# Substitutions in a minibinder against 4-oxalocrotonate tautomerase

The target is 4-oxalocrotonate tautomerase from Bacilli.

Target sequence: MPFVRIEYMKEAHDSKNLNKISKTIQQTLINEFDVPNKDYFQVFQSHEAHEFFYDDSYFLNSKRSNKLLYIYVTLAPGRSKAKKLRFYKELSIALSTHCGIQMEDIFILLVETERENWSFGNGLAQALEGGIPIEK

Starting minibinder sequence: GYTHDDNLELRRRMRAEFKAGRVRTKGDAERFVAEFLEEKLGDGAERALLVALFRAALAKPPSDELTQDDIDDAAHEMFVGLLDARRRNQ

In silico complex, binder last:
């Protein structure tokens, strides 16, 4: 149950590269977190330069660029620390390999939230056993 | 040389073998990886390095009986180790 938000600076990535980024993120979620193929929910949002802030070197030995991606993955709890650490590395390798994004520009935040916090539509919590129906 | 896509193929095949019960122990995993790498690379220095890296990564789990996470992590660590070795030789 991942929901992905990707925030980036306007014109830093063209539409072809954004499409590759989307597919690369999704394939990594499938590989590392056993996400089903149809569980594909992502949104990309561009920002003007005056609305997009980052430190160019914090926690790095080299520098971020204006091609920085903020990648927020909201997902159900239960993945181990080891799986999460592997995900950060695997996603960074995959984005570098397939999309030409330097690893310094790959910012990842995982946010876990309980299964009852997800409604995929129709007013239901489909991830719960038996579901929680909308009151009549 | 051995690529990230090759390593994803290895992991996919090992997961299938694990689910089928054919890869369960450290010995099973080592044998499978050695055979896969021979198929991909033949005999040579890179295969020997990867086998050594996988064996080292496989030492970390405390039990001889592996989980799926153990298998995935060992293959991941093997590939990261290859990338580190390639950087040192530049």
């Amino acid at each position: 149950m991942p929901f992905v938000r990707i925030e980036y600076m306007k014109e830093a990535h063209d539409s072809k590269n954004l499409n590759k980024i989307s597919k690369t993120i999704q394939q990594t979620l499938i590989n590392e977190f056993d996400v089903p193929n149809k569980d594909y929910f992502q949104v990309f949002q561009s920002h003007e330069a005056h609305e997009f802030f980052y430190d160019d070197s914090y926690f790095l030995n080299s520098k971020r660029s204006n091609k920085l991606l903020y990648i927020y993955v909201t997902l159900a709890p239960g993945r181990s620390k080891a799986k999460k650490l592997r995900f950060y590395k695997e996603l960074s390798i995959a984005l570098s390999t397939h999309c030409g994004i330097q690893m310094e520009d790959i910012f990842i935040l995982l946010v876990e939230t309980e299964r009852e916090n997800w409604s995929f539509g129709n007013g239901l919590a489909q991830a719960l056993e038996g579901g929680i129906p909308i009151e009549k | 040389g051995y690529t990230h896509d090759d390593n994803l193929e290895l992991r996919r095949r090992m997961r299938a073998e694990f689910k089928a019960g054919r890869v369960r122990t450290k010995g099973d995993a080592e044998r499978f990886v050695a055979e896969f790498l021979e198929e991909k690379l033949g005999d040579g220095a890179e295969r020997a390095l990867l086998v050594a890296l996988f064996r080292a990564a496989l030492a970390k789990p405390p039990s001889d009986e592996l989980t799926q996470d153990d298998i995935d992590d060992a293959a991941h660590e093997m590939f990261v180790g290859l990338l580190d070795a390639r950087r040192r030789n530049q």

All structures and outcomes below are computed predictions, and none has been checked by experiment.

## 1. L8M/D69K

With L8M/D69K, predicted binding is greatly reduced relative to the starting design, the first incumbent. Binder L8, in helix 1, only grazes target N31 and E90, while D69, in helix 4, forms salt bridges with target K83 and R86. The variant cannot be placed reliably on the target. A lysine facing two positive residues is a plausible cause, although neither substitution is isolated.

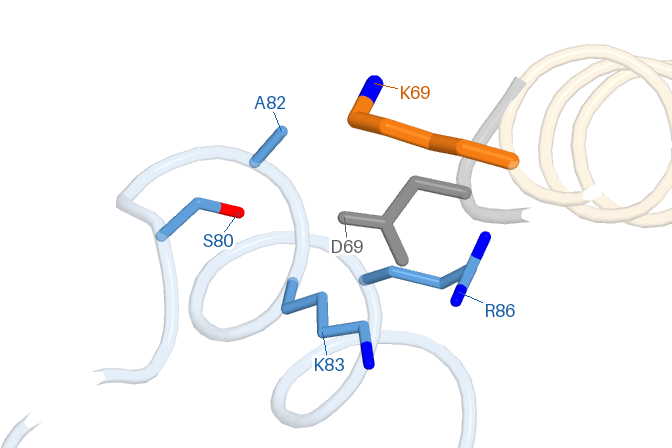
D69K near target S80, A82, K83 and R86, with the old side chain in gray, the new one in orange and target residues in blue. Here and below, any dashes link polar atoms that lie close in one sampled model; the text counts only contacts that most of the models share.

## 2. F79Y

F79Y leaves predicted binding essentially unchanged, and the incumbent stays. Both rings rest against target I93 from helix 4, and the added hydroxyl finds no partner on the target.

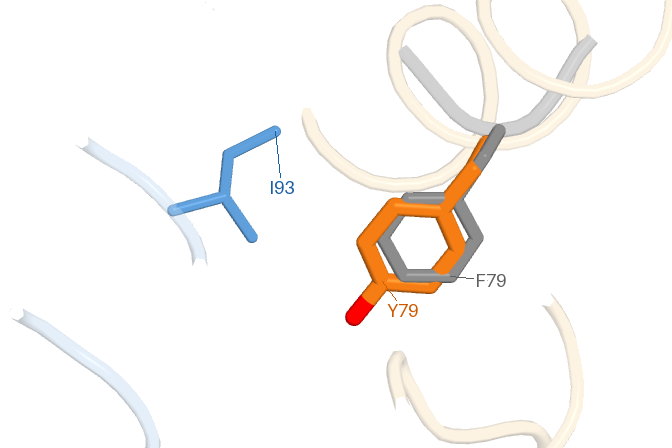
F79Y beside target I93.

## 3. L8Y

L8Y is expected to hurt binding. The tyrosine lies against target N31, which leucine only brushes, but loses the marginal contact with target E90. A bulky ring may fit poorly here, though the contacts do not explain the loss.

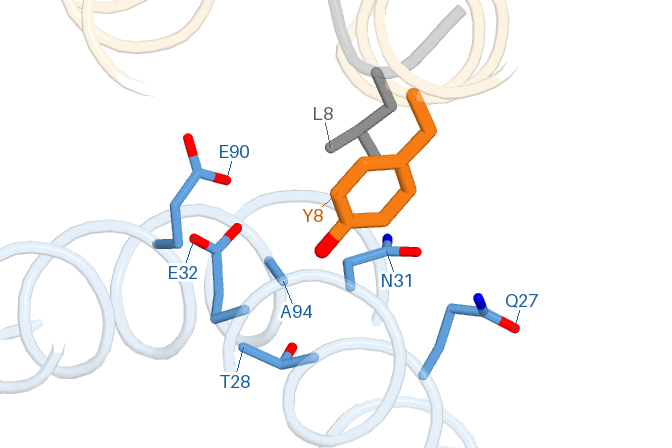
L8Y with target residues including N31, E32 and E90.

## 4. D69E

Predicted affinity is about the same with D69E, which is not retained. The longer side chain keeps the salt bridge to target R86 but gives up its contacts with target K83, suggesting that R86 is the more important partner.

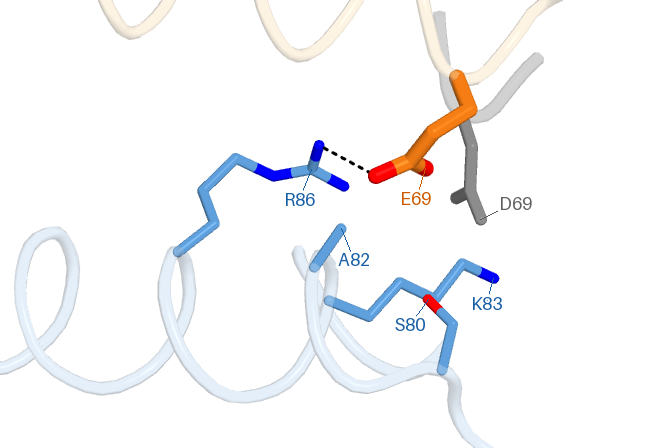
D69E near target S80, A82, K83 and R86.

## 5. H4I/L8N

H4I/L8N scores far below the incumbent in predicted binding. Binder H4, in helix 1, hydrogen-bonds to target E90 and sits against target I93 and A94; the variant has no dependable binding arrangement. Isoleucine cannot make that bond, but the polar asparagine replacing L8 could also be responsible.

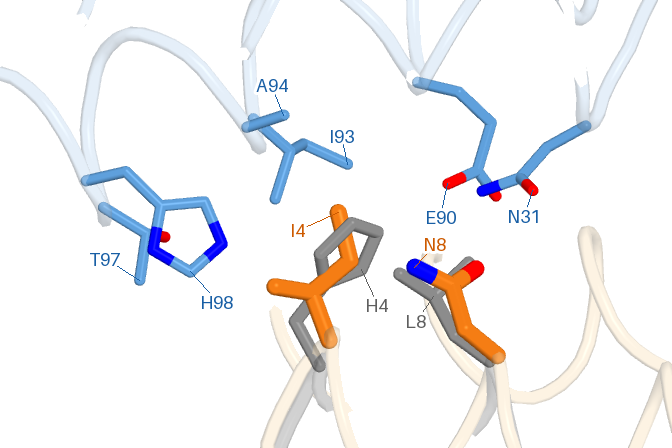
H4I/L8N with target residues including N31, E90, I93 and A94.

## 6. H4F/R15Y

H4F/R15Y is computed to be strongly unfavorable. Phenylalanine keeps a ring at position 4 but has no donor for target E90, and tyrosine replaces the helix 1 arginine that hydrogen-bonds to the backbone of target N31. Either loss might explain why the model finds no convincing complex.

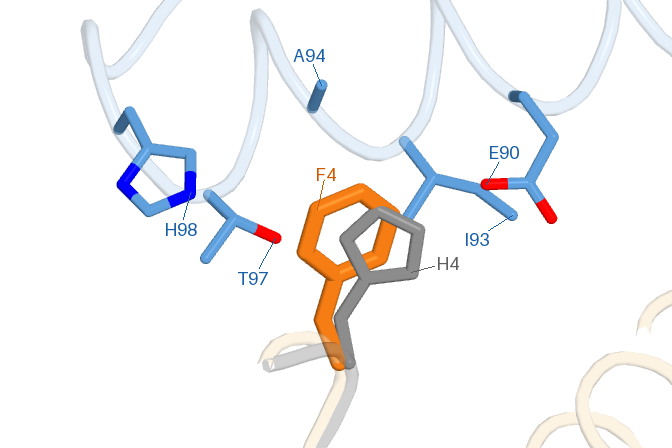
H4F, laid onto the earlier design's pose, near target E90, I93, A94, T97 and H98.

## 7. D5H

Predicted affinity is lower with D5H. Binder D5, in helix 1, hydrogen-bonds to target H98, whereas histidine makes no lasting contact with the target. Elsewhere, binder D72 gains a salt bridge to target R86, which apparently does not compensate.

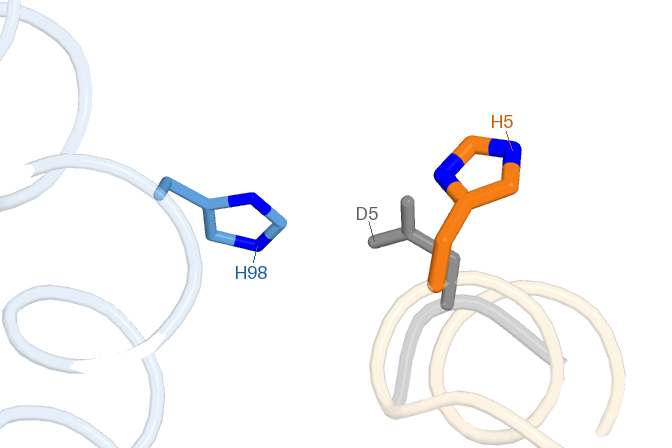
D5H beside target H98.

## 8. D73Q/F79Y

D73Q/F79Y improves predicted binding, and the design becomes the incumbent with both substitutions. In helix 4, Q73 replaces a salt bridge to target R86 with a neutral hydrogen bond, while Y79 keeps the contact with target I93. Because F79Y alone makes no difference, the gain probably involves Q73, by itself or together with Y79. Binder D69 already supplies a countercharge for R86, so a second may be unnecessary, but the contacts do not show why glutamine is preferred.

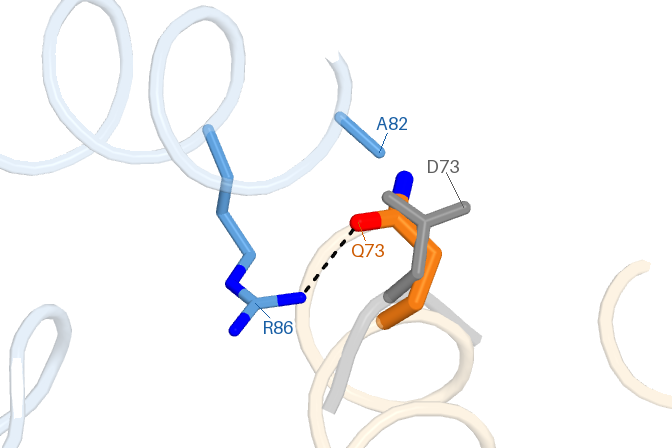
D73Q near target A82 and R86.

## 9. H76K

H76K sharply reduces predicted binding. Binder H76, in helix 4, nestles against target R86, K89 and E90 and hydrogen-bonds to E90. With lysine, no reliable complex emerges. It could in principle pair with E90, but it lacks the compact ring and brings a positive charge toward R86 and K89.

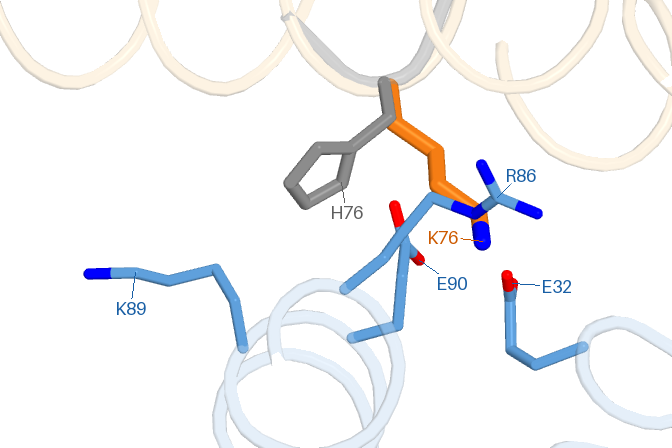
H76K, laid onto the earlier design's pose, near target E32, R86, K89 and E90.

## 10. H76E

H76E also falls far below the incumbent in predicted binding, and its position on the target is uncertain. Glutamate might suit target R86 and K89, but it would face the like charge of target E90 with no hydrogen to donate. Since both charges fare badly, this mixed patch seems to need the shape and hydrogen bonding of histidine.

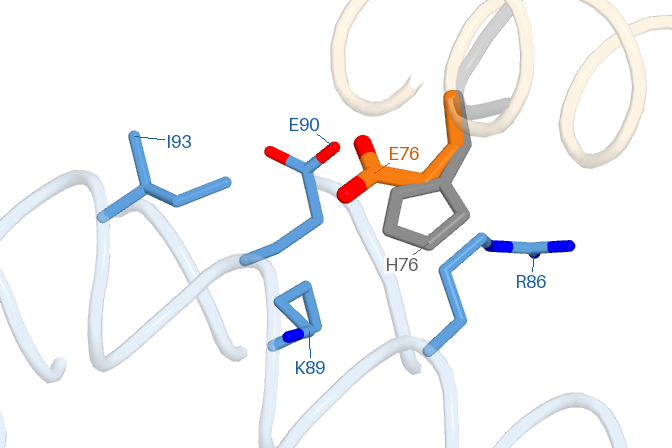
H76E, laid onto the earlier design's pose, near target R86, K89, E90 and I93.

## 11. Q73R

Q73R is computed to be unfavorable. The hydrogen bond to target R86 gives way to a glancing contact, and binder D69 no longer rests against target K83. Repulsion between the two arginines is a likely reason.

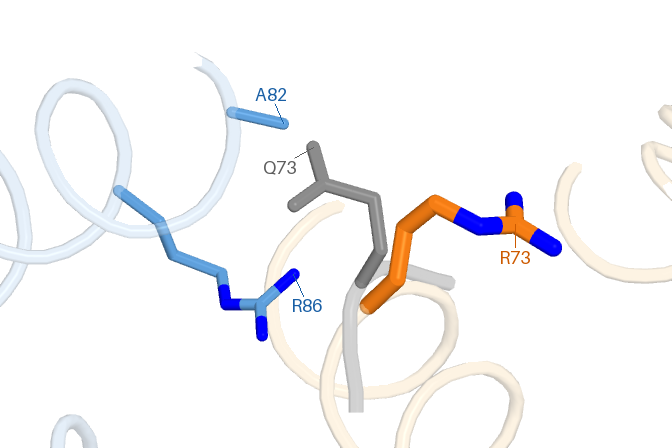
Q73R near target A82 and R86.

## 12. H4M/D69W

Predicted affinity is much lower for H4M/D69W, which the model cannot position with confidence. Methionine cannot reproduce the hydrogen bond from binder H4 to target E90, and tryptophan removes the charge that binder D69 offers target R86. Polar anchors on both helices change at once, so their effects cannot be separated.

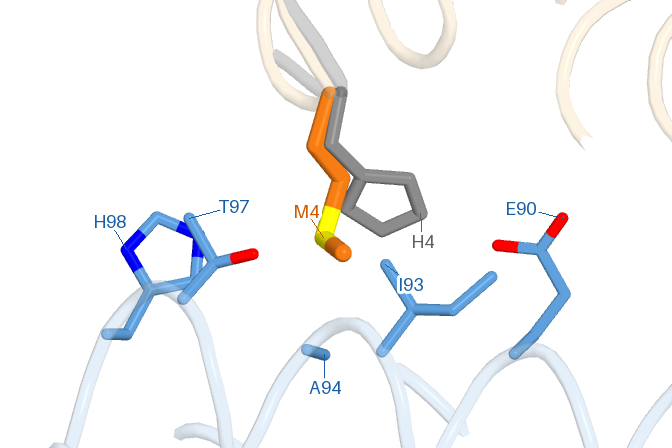
H4M, laid onto the earlier design's pose, near target E90, I93, A94, T97 and H98.

## 13. R11K/D69E

R11K/D69E is expected to hurt binding severely. The contacts offer little explanation: K11, in helix 1, keeps the salt bridges to target E32 and E90 and even avoids the close approach of R11 to target R86, while E69 keeps the contacts with target K83 and R86. D69E is neutral in the starting design, so suspicion falls on R11K. Arginine's broad guanidinium group may span two carboxylates better than a single amine does.

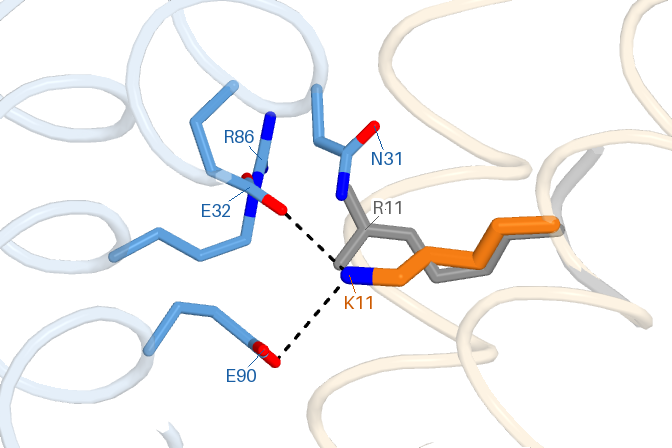
R11K among target N31, E32, R86 and E90.

## 14. D69E/Q73D

Predicted binding is reduced by D69E/Q73D. Binder E69 preserves the contacts with target K83 and R86, and D73 restores the original salt bridge to R86 in place of a hydrogen bond. Together with designs 4 and 8, this suggests that glutamine suits position 73 better than aspartate, and that an extra salt bridge need not help.

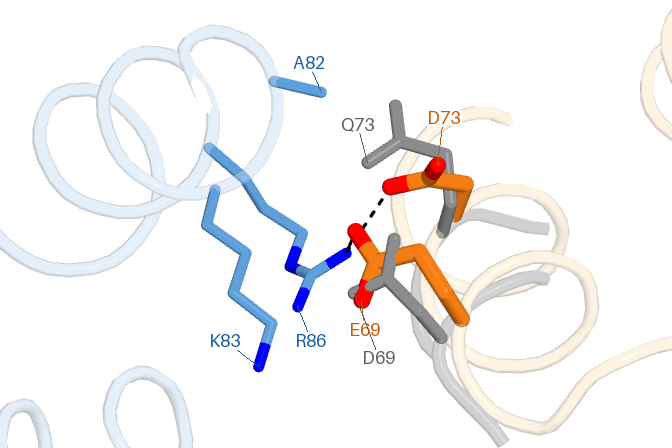
D69E/Q73D near target A82, K83 and R86.

## 15. H4M/Q73D

H4M/Q73D lowers predicted affinity greatly and leaves no well-defined complex. Binder H4 and Q73 hydrogen-bond to target E90 and R86, respectively. Since D73 is compatible with a defined interface in the starting design and design 14, the methionine, which cannot replace the bond to E90, is the likelier cause.

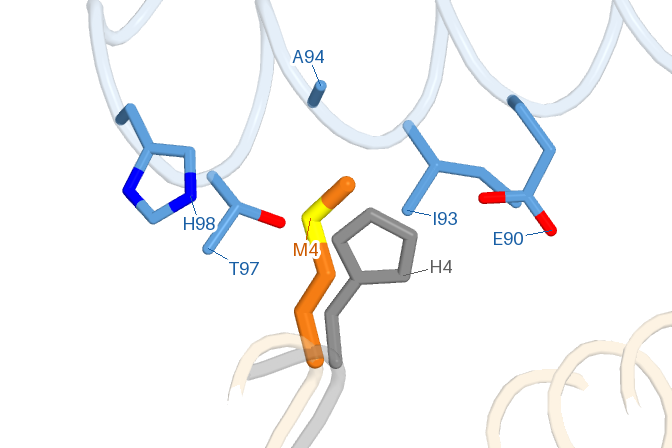
H4M near target E90, I93, A94, T97 and H98.

## 16. H4Y

With H4Y, predicted binding is improved, and this design becomes the incumbent. Tyrosine keeps the hydrogen bond to target E90 and adds one to that residue's backbone. Its larger ring extends the contact surface beyond target I93 and A94 to E90, T97 and H98. The site appears to reward a ring that also donates a hydrogen bond, consistent with the poor results of the paired designs carrying isoleucine, phenylalanine or methionine here.

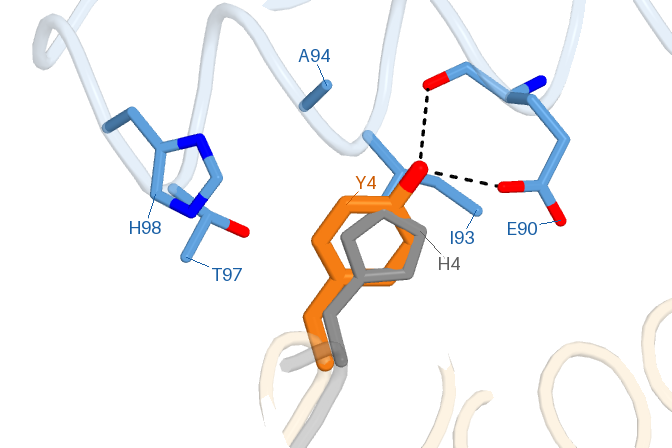
H4Y near target E90, I93, A94, T97 and H98.

## 17. H76Y

H76Y scores far below the incumbent in predicted binding. The tyrosine still lies against target R86, K89 and E90, but the hydrogen bond to E90 disappears. Its hydroxyl probably sits too far out to stand in for the ring nitrogen of histidine, so the exchange that helps at binder position 4 does not transfer here.

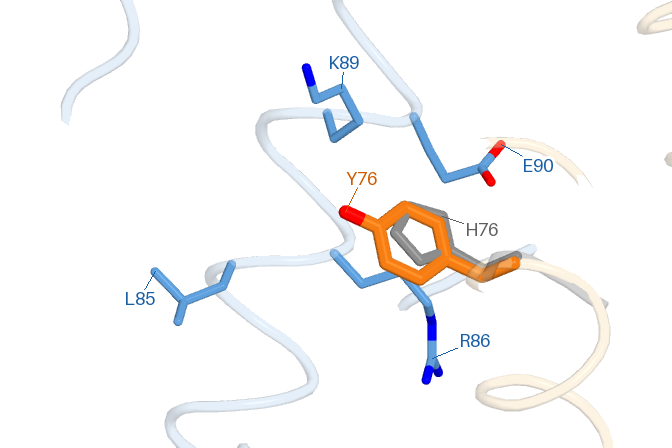
H76Y near target L85, R86, K89 and E90.

## 18. D5K

D5K is expected to hurt binding. In the incumbent, binder D5 both touches and hydrogen-bonds to target H98. Lysine keeps only the touch, and binder Y4 loses its own contact with H98. As with D5H, the result suggests that H98 prefers a short, acidic partner.

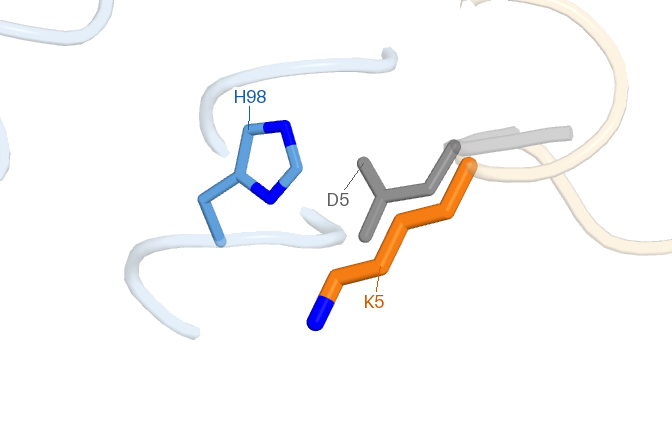
D5K beside target H98.

## 19. Y79A/L83V

Predicted affinity is far lower with Y79A/L83V. Binder Y79 and L83, one turn apart in helix 4, both cover target I93, and neither smaller replacement maintains a contact with the target. Lost hydrophobic burial is the likely cause, although the share of each substitution is unknown.

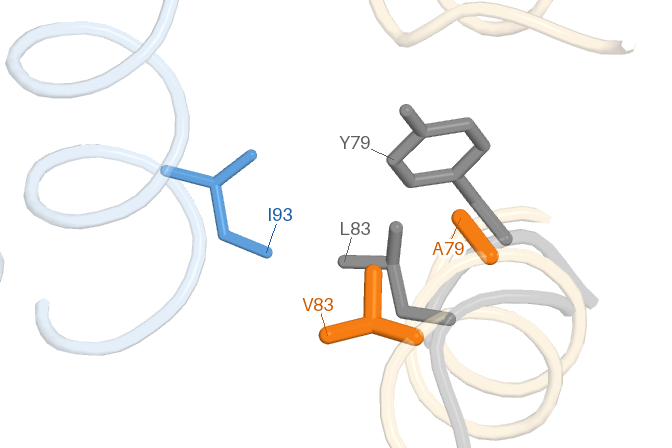
Y79A/L83V near target I93.

## Final design and target preferences

The best design overall is design 16, which carries H4Y/D73Q/F79Y. Its predicted binding is far better than that of the starting design, and its interface is modelled with confidence.

Final sequence: GYTYDDNLELRRRMRAEFKAGRVRTKGDAERFVAEFLEEKLGDGAERALLVALFRAALAKPPSDELTQDDIDQAAHEMYVGLLDARRRNQ

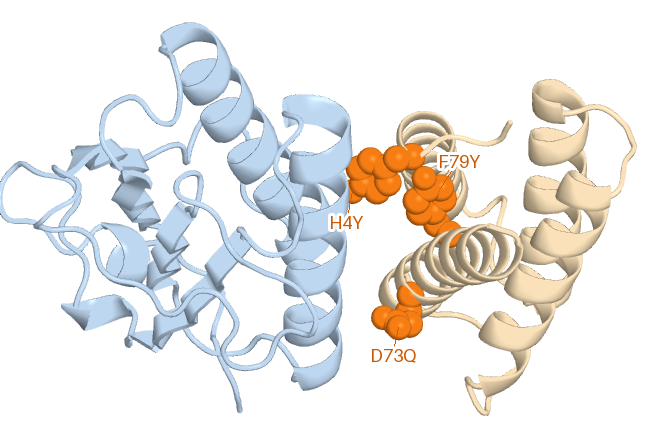
The final complex, with the target in pale blue, the binder in pale orange and side chains that differ from the start as orange spheres.

The predictions favor a binder that surrounds target E90 with well-placed hydrogen-bond donors: tyrosine at position 4, histidine at 76 and, on less direct evidence, arginine at 11, which also reaches target E32. Target R86 is best served by an acid at binder position 69 and a neutral glutamine at 73, and target H98 by aspartate at 5. Target I93 calls for large hydrophobic neighbors, with phenylalanine or tyrosine at binder position 79 and leucine at 83. Binder R15 holds the backbone of target N31 and no replacement for L8 helps, although R15 is never varied alone.

The predictions argue against replacing binder H76 or D5, placing positive charge at binder positions 69 or 73, using a purely nonpolar side chain at 4, or shrinking the pair that covers target I93.